# Mutating a minibinder against a MerR family regulator

The target was a MerR family transcriptional regulator from Liquorilactobacillus.

Target sequence: MTDEKFSLKADLVIGIGDLSKLTGVSTRQLRYWEKKGYLETPVTEKNVTRKYEFEAFYKVRAIKKYLDEGFTLGKAVERADQRKKQVMICKQFVIGNFIDVLVEDEEKLYGKIDMGYLDEVKSQHLYGIVDEKGTRFKLEID

Starting binder sequence: MTKRETLIWMLEILIDYLQSMIEFLEYYKSETGSGKRSKDLQEMIDFTKAIKKNYTDKANMLKAL

The predicted pose of the binder on its target:
Amino acid sequence: MTDEKFSLKADLVIGIGDLSKLTGVSTRQLRYWEKKGYLETPVTEKNVTRKYEFEAFYKVRAIKKYLDEGFTLGKAVERADQRKKQVMICKQFVIGNFIDVLVEDEEKLYGKIDMGYLDEVKSQHLYGIVDEKGTRFKLEID
Amino acid sequence: MTKRETLIWMLEILIDYLQSMIEFLEYYKSETGSGKRSKDLQEMIDFTKAIKKNYTDKANMLKAL
Repeated sequence: MTDEKFSLKADLVIGIGDLSKLTGVSTRQLRYWEKKGYLETPVTEKNVTRKYEFEAFYKVRAIKKYLDEGFTLGKAVERADQRKKQVMICKQFVIGNFIDVLVEDEEKLYGKIDMGYLDEVKSQHLYGIVDEKGTRFKLEID
Repeated sequence: MTKRETLIWMLEILIDYLQSMIEFLEYYKSETGSGKRSKDLQEMIDFTKAIKKNYTDKANMLKAL
């Protein structure tokens, strides 16, 4: 299940020329990467204009970065795919790692979020605080 | 790697992802004329920047612990 809170809507798309300008990857290279299966594009519609979502832009940018760091194209793609998986895991963790929400003021929606312990011996308990001063972390030490 | 270090690392991954979103949205807006769509895109940009700032502040708080 994709968490829509951290995703752009799919209707925000750009063409291959815009993708090229934004990433610095030539349209020739982008077409080559598509041919190699390195870019995840939908099965083509009868309207053959290539459209790219943010996720495609993010992957192209990551591949370019790893190429600039000296990786081969195949290795750069592998690392970009791993980065995308890391992002997805991080998004799920942020959504799913709240143990409990303690409401302290229902009208102002103030309270705290029990985020569990930072250490294996359970001596450092992390909370997220939401109050009139804003949001912050608070560490309670046993 | 401790849980604190892991949480910092995860926030930094999300911060970078959000920065990429901001750049994408700003480009998309720059190719859009003025009007309602441009204002909606600016609201998306501002919201994304606020999330990124929030995560940046939290990562910095965890580093200071």

All structures and changes in binding were computed, not measured.

## 1. Leu7 to Trp

I'd call Leu7 to Trp neutral for predicted binding. In the binder's first helix, leucine only grazed target Phe93 and Leu126, whereas tryptophan rested against Phe93. The fuller contact brought no advantage, so the starting design remained the reference, meaning the best design so far.

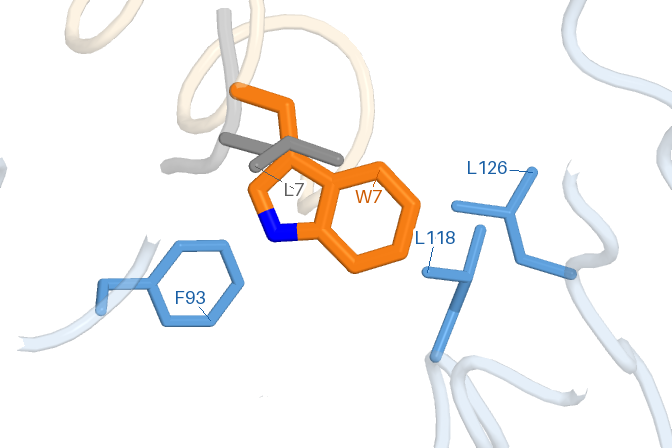
Leu7 to Trp, with the old side chain gray, the new one orange, and target Phe93, Leu118 and Leu126 blue. The close-ups each come from a single predicted structure, whose polar contacts are dashed; some don't hold up in repeat predictions, and the text doesn't count them.

## 2. Ser20 to Ala

The Ser20 to Ala mutation helped predicted binding. This first-helix serine lay against target Phe54 and Tyr58 and hydrogen-bonded to Arg61. Alanine touched all three without the hydrogen bond, and binder Asp16 gained a salt bridge to Arg61. A methyl group probably suited the aromatic surroundings better than a hydroxyl. Ala20 was carried forward.

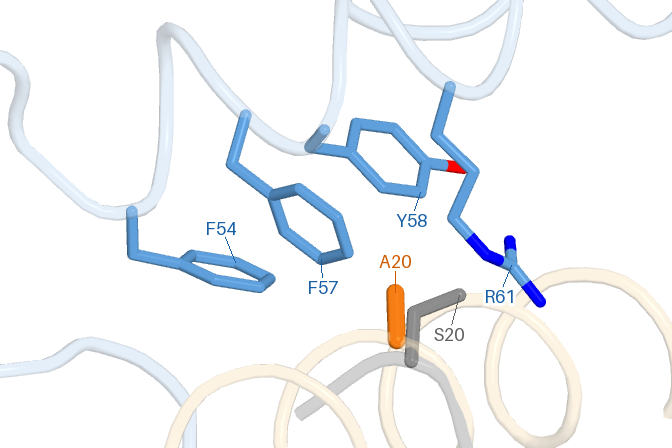
Ser20 to Ala beside target Phe54, Phe57, Tyr58 and Arg61.

## 3. Tyr55 to Val

With Tyr55 to Val, the binder was predicted to perform like the reference. The second-helix tyrosine reached target Phe6, while the shorter valine found no lasting partner. Binder Asp16 gained a hydrogen bond to target Tyr58, so the ring's contact was perhaps dispensable or compensated.

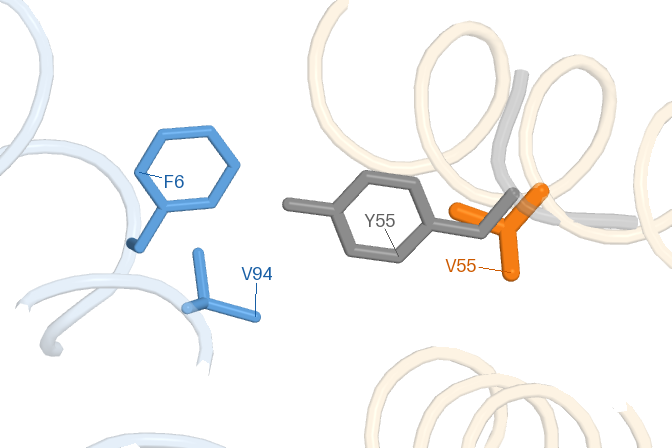
Tyr55 to Val with target Phe6 and Val94.

## 4. Glu43 to Arg

Relative to the reference, Glu43 to Arg made the modelled interaction neither stronger nor weaker. Neither side chain engaged the target from this second-helix position, which probably explains why reversing the charge mattered so little.

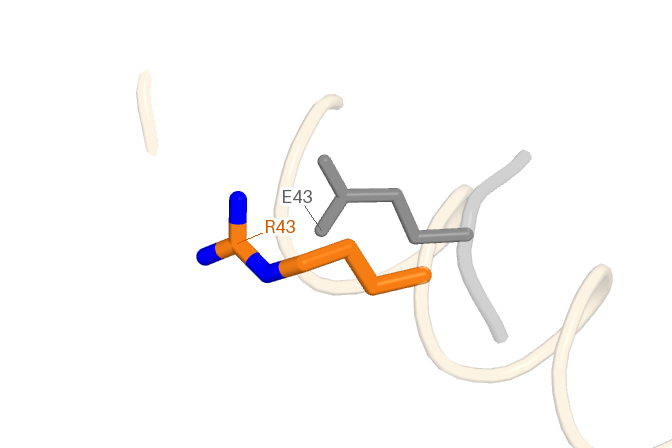
Glu43 to Arg, with no target residue close enough to draw.

## 5. Leu65 to Ile

The predicted effect of Leu65 to Ile on binding was neutral. Both isomers leaned on target Leu139 from the binder's C-terminus, and that hydrophobic contact seemed indifferent to where the side chain branched.

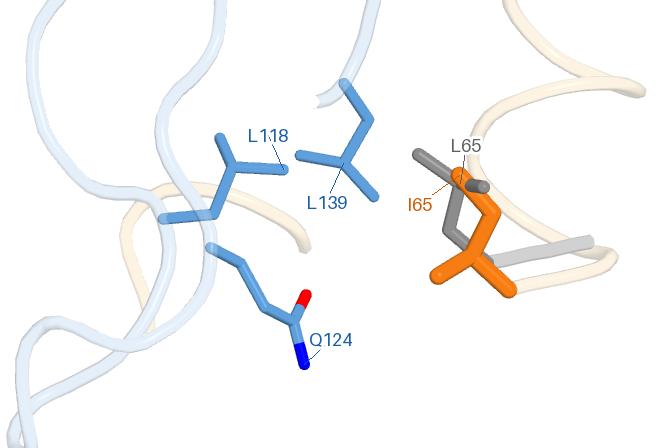
Leu65 to Ile near target Leu118, Gln124 and Leu139.

## 6. Ile13 to Thr

I'd call Ile13 to Thr a draw for predicted binding. From the first helix, isoleucine touched target Arg83, Gln86, Val87 and Cys90. Threonine, smaller and more polar but likewise beta-branched, kept all except Gln86, which was apparently enough.

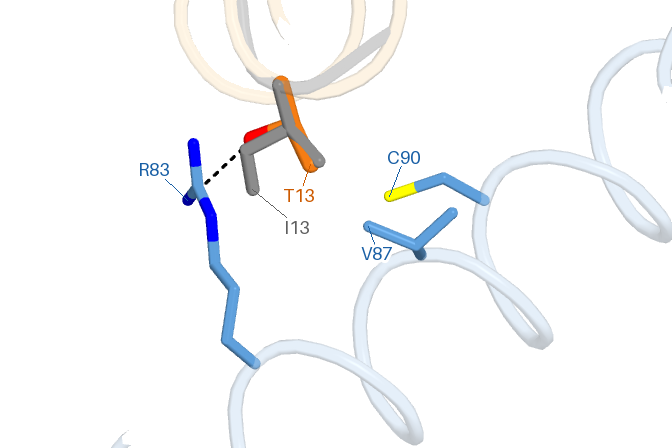
Ile13 to Thr with target Arg83, Val87 and Cys90, the old binder superimposed on the new pose.

## 7. Met21 to Tyr

The Met21 to Tyr mutation was neutral for computed binding. The ring preserved this first-helix position's contact with target Phe54 but lost Leu8. Binder Phe24 and Leu25 also left Leu8, and binder Tyr55 left target Phe6. Binder Met44 picked up Leu8, perhaps offsetting those losses.

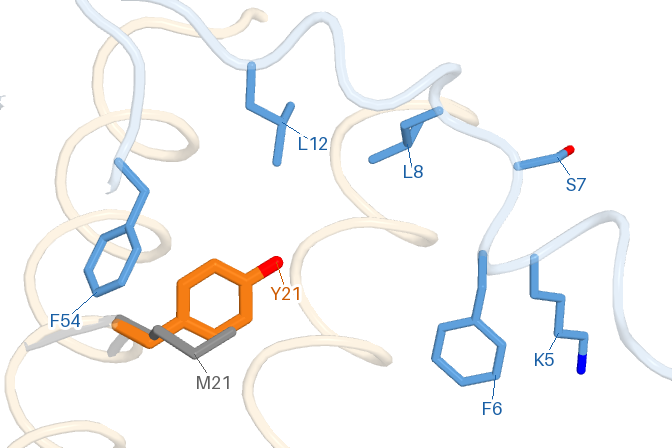
Met21 to Tyr among target Phe6, Leu8, Leu12 and Phe54.

## 8. Ala20 to Asp

With Ala20 to Asp, the binder was predicted to underperform the reference. Aspartate stayed against target Phe54 and Tyr58 and formed a salt bridge with Arg61, but binder Asp16 lost its own bridge to that arginine. I suspect that merely exchanging bridges could not repay stripping water from a carboxylate beside aromatic rings.

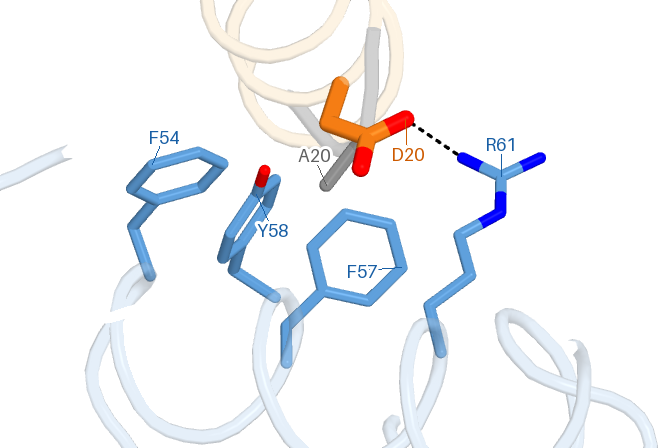
Ala20 to Asp beside target Phe54, Phe57, Tyr58 and Arg61.

## 9. Leu65 to Gly

Compared with the reference, Leu65 to Gly left predicted binding about the same. Removing the terminal side chain cost the contact with target Leu139, but the glycine backbone hydrogen-bonded to target Gln124. A backbone hydrogen bond also appeared between binder Arg4 and target Leu118, and these gains may have balanced the loss.

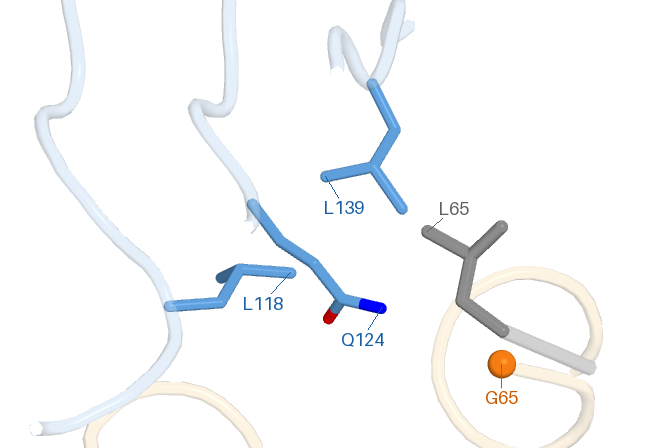
Leu65 to Gly near target Leu118, Gln124 and Leu139.

## 10. Tyr28 to Ile

The effect of Tyr28 to Ile on predicted binding was favorable. Late in the first helix, tyrosine covered target loop residues Leu12, Val13 and Ile14, whereas isoleucine held only Leu12 and Ile14. Elsewhere, binder Leu14 gained target Val94, while binder Ile13 and Met21 lost target Gln86 and Leu8, respectively. A compact aliphatic group may have fitted the loop better, though the contacts alone did not explain the gain. Ile28 joined Ala20 in the reference.

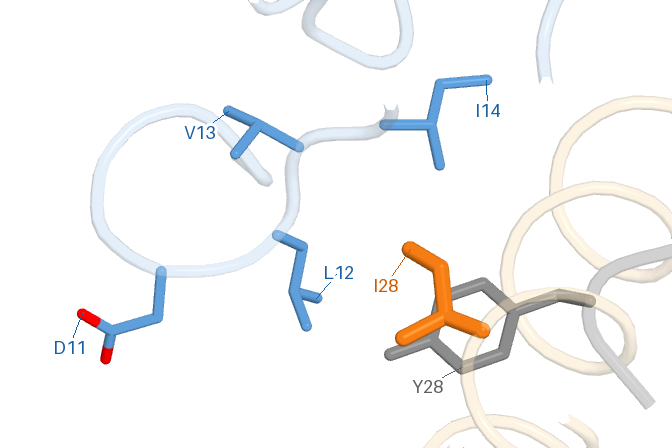
Tyr28 to Ile with target Asp11, Leu12, Val13 and Ile14.

## 11. Met21 to Lys

I'd call Met21 to Lys neutral for modelled binding. Methionine now touched target Phe6 and Phe54, and lysine retained only Phe54, plausibly through its aliphatic stem. Binder Leu14 lost target Val94, and binder Phe24 and Leu25 lost target Leu8. In possible compensation, binder Met61 and Leu62 reached target Arg136 and Phe137, respectively.

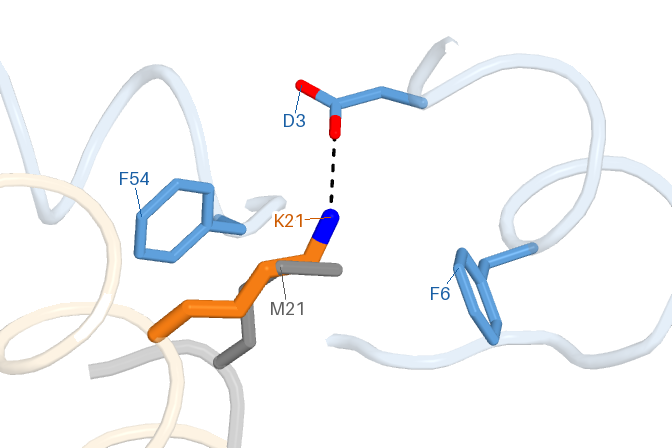
Met21 to Lys near target Asp3, Phe6 and Phe54.

## 12. Leu65 to Val

The Leu65 to Val mutation made little difference to predicted binding. In this reference the terminal leucine had no persistent target contact, and neither did valine. Packing shifted elsewhere without net benefit, with target Leu8, for instance, losing binder Phe24 and gaining Met44.

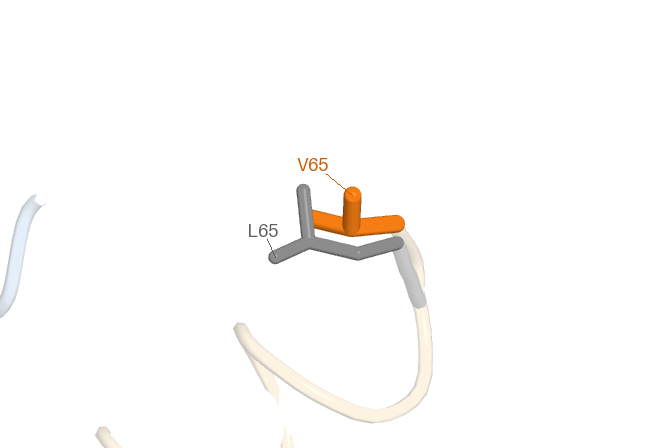
Leu65 to Val, the old binder overlaid on the new pose, with no target residue near enough to show.

## 13. Lys3 to Pro

With Lys3 to Pro, the binder was predicted to outperform the reference. Lysine had no stable hold on the target in the reference, whereas proline settled against target Phe137. Proline is often tolerated in a helix's first turn, as here, and its ring pairs well with aromatic faces, which may explain the gain. Pro3 was carried forward with Ala20 and Ile28.

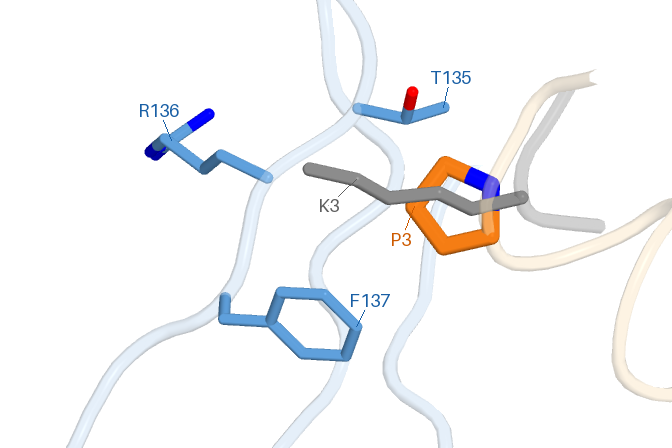
Lys3 to Pro beside target Thr135, Arg136 and Phe137.

## 14. Leu25 to Ile

Relative to the reference, Leu25 to Ile neither strengthened nor weakened the computed interaction. Both side chains merely brushed target Leu12 from the first helix, so this conservative swap probably had little to alter.

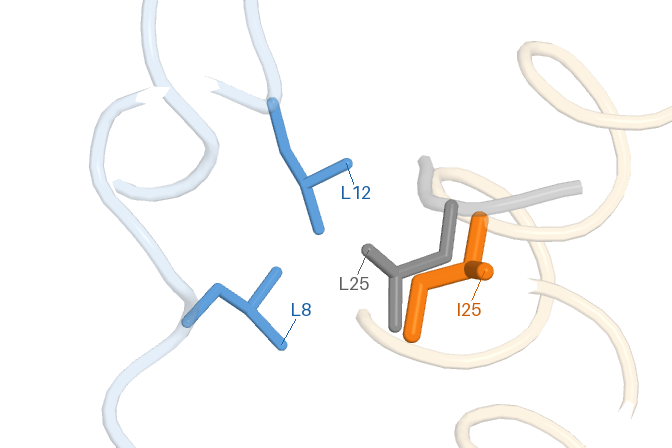
Leu25 to Ile with target Leu8 and Leu12.

## 15. Asp16 to Tyr

The predicted effect of Asp16 to Tyr on binding was detrimental. Midway along the first helix, the salt bridge to target Arg61 gave way to a hydrogen bond, with the ring lying against target Tyr58, Arg61 and Lys65. Binder Tyr17 gained target Met88, but binder Ala20 lost Tyr58. The added packing apparently could not replace a negative charge beside this basic patch.

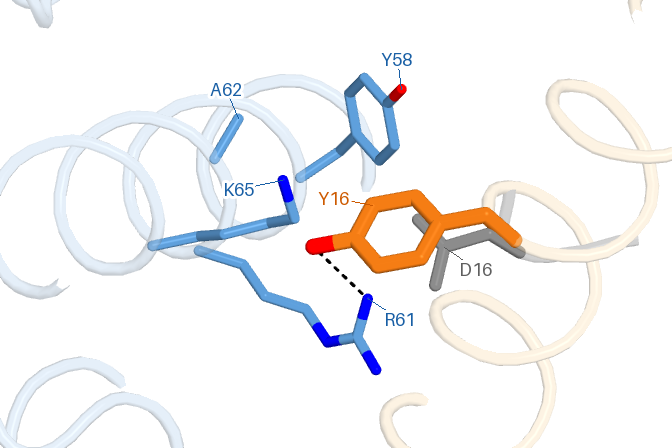
Asp16 to Tyr among target Tyr58, Arg61, Ala62 and Lys65.

## 16. Asp40 to Glu

I'd call Asp40 to Glu neutral for expected binding. Lengthening this second-helix side chain preserved its charge, and neither acid held on to the target. A new contact between binder Leu14 and target Phe6 brought no evident benefit.

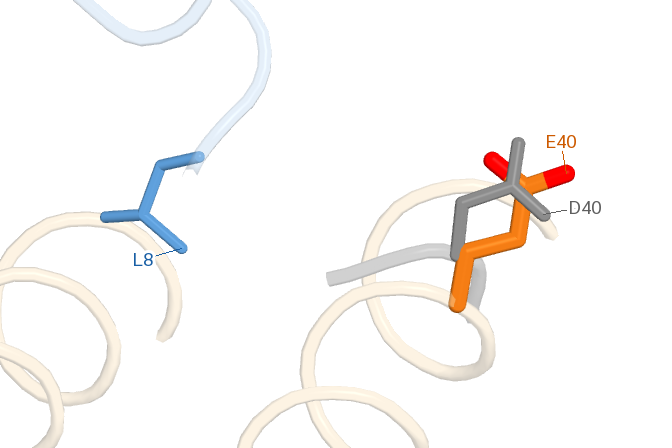
Asp40 to Glu with target Leu8.

## 17. Phe24 to Lys

The Phe24 to Lys mutation hurt predicted binding severely. This first-helix ring had nestled among target Leu12, Ile14, Glu53, Phe54 and Phe57. Lysine still touched Ile14, Phe54 and Phe57 and hydrogen-bonded to the Leu12 backbone. It probably filled this largely hydrophobic pocket poorly while introducing a charge that was costly to bury.

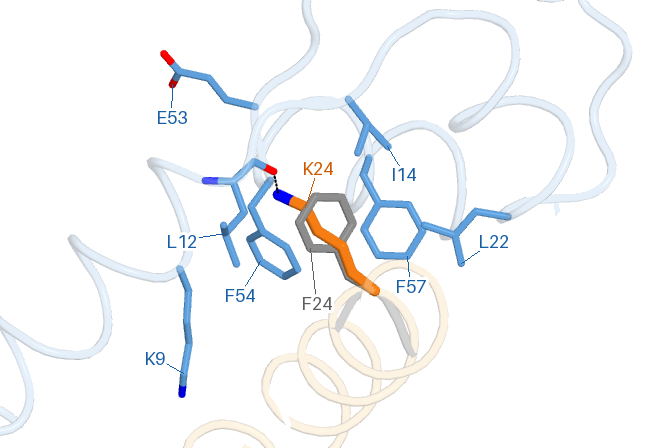
Phe24 to Lys with target Leu12, Ile14, Glu53, Phe54 and Phe57, the old binder superimposed on the new pose.

## 18. Asp16 to Trp

With Asp16 to Trp, the binder fell short of the reference in predicted binding. The indole spread over target Tyr58, Arg61, Ala62 and Lys65, and binder Leu7 gained target Met115. As with tyrosine, however, the Arg61 salt bridge vanished and binder Ala20 lost Tyr58, suggesting a penalty from lost charge, added bulk or both.

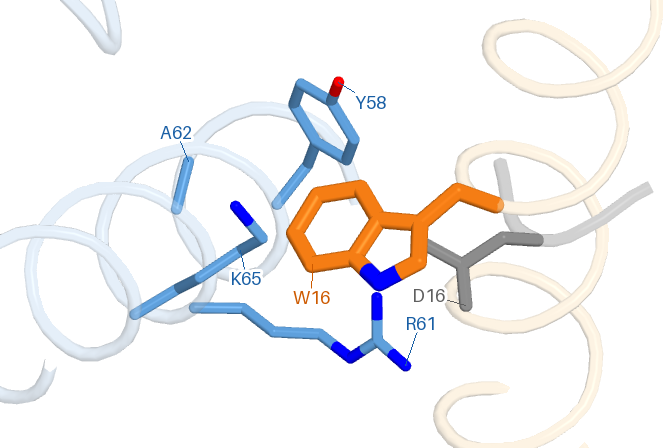
Asp16 to Trp among target Tyr58, Arg61, Ala62 and Lys65.

## 19. Glu23 to Tyr

Against the reference, Glu23 to Tyr left the predicted interaction about as strong. The first-helix glutamate had formed a salt bridge with target Arg61, while tyrosine found no steady partner. Binder Leu62 also lost target Val101. Compensation may have come from binder Asp16 bridging to target Arg83, and from binder Arg4 and Leu7 meeting target Phe137 and Met115, respectively.

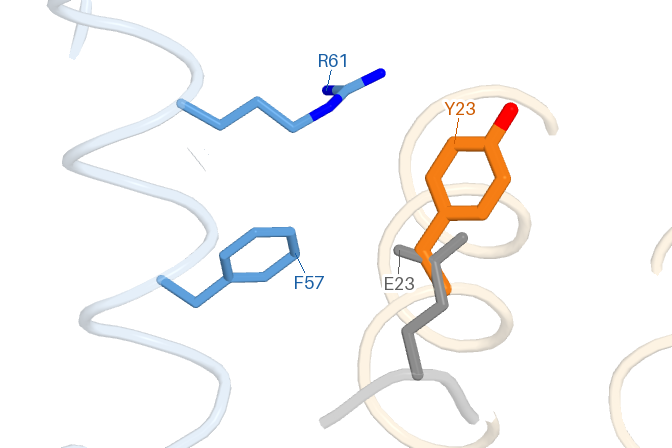
Glu23 to Tyr near target Phe57 and Arg61.

## The best design and what the target favors

The best design combined Lys3 to Pro, Ser20 to Ala and Tyr28 to Ile. It was predicted to bind far better than the start, with a confidently modelled interface.

Final binder sequence: MTPRETLIWMLEILIDYLQAMIEFLEYIKSETGSGKRSKDLQEMIDFTKAIKKNYTDKANMLKAL

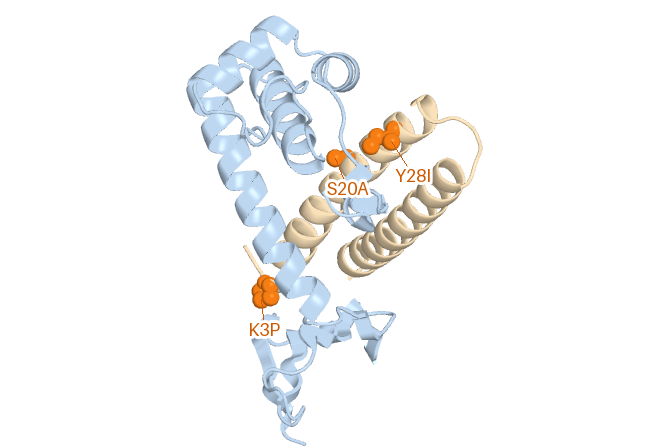
The final complex, with the target pale blue, the binder pale orange and the side chains that differ from the start as orange spheres.

The binder's first helix carried most of the interface. The predictions favored Phe24 in the pocket around target Ile14, Phe54 and Phe57, a small nonpolar Ala20 against target Phe54 and Tyr58, and an acidic Asp16 paired with target Arg61. Toward the helix ends, they preferred Pro3 against target Phe137 and the aliphatic Ile28 against target Leu12 and Ile14. Binder Met10, Leu14, Tyr17 and Tyr27 added contacts but were never varied.

Binder positions 7, 13, 21, 23, 25, 40, 43, 55 and 65 tolerated the mutations tried without benefiting. The predictions argued against bulky aromatics at 16, aspartate at 20 and, above all, lysine at 24, even though each made new contacts.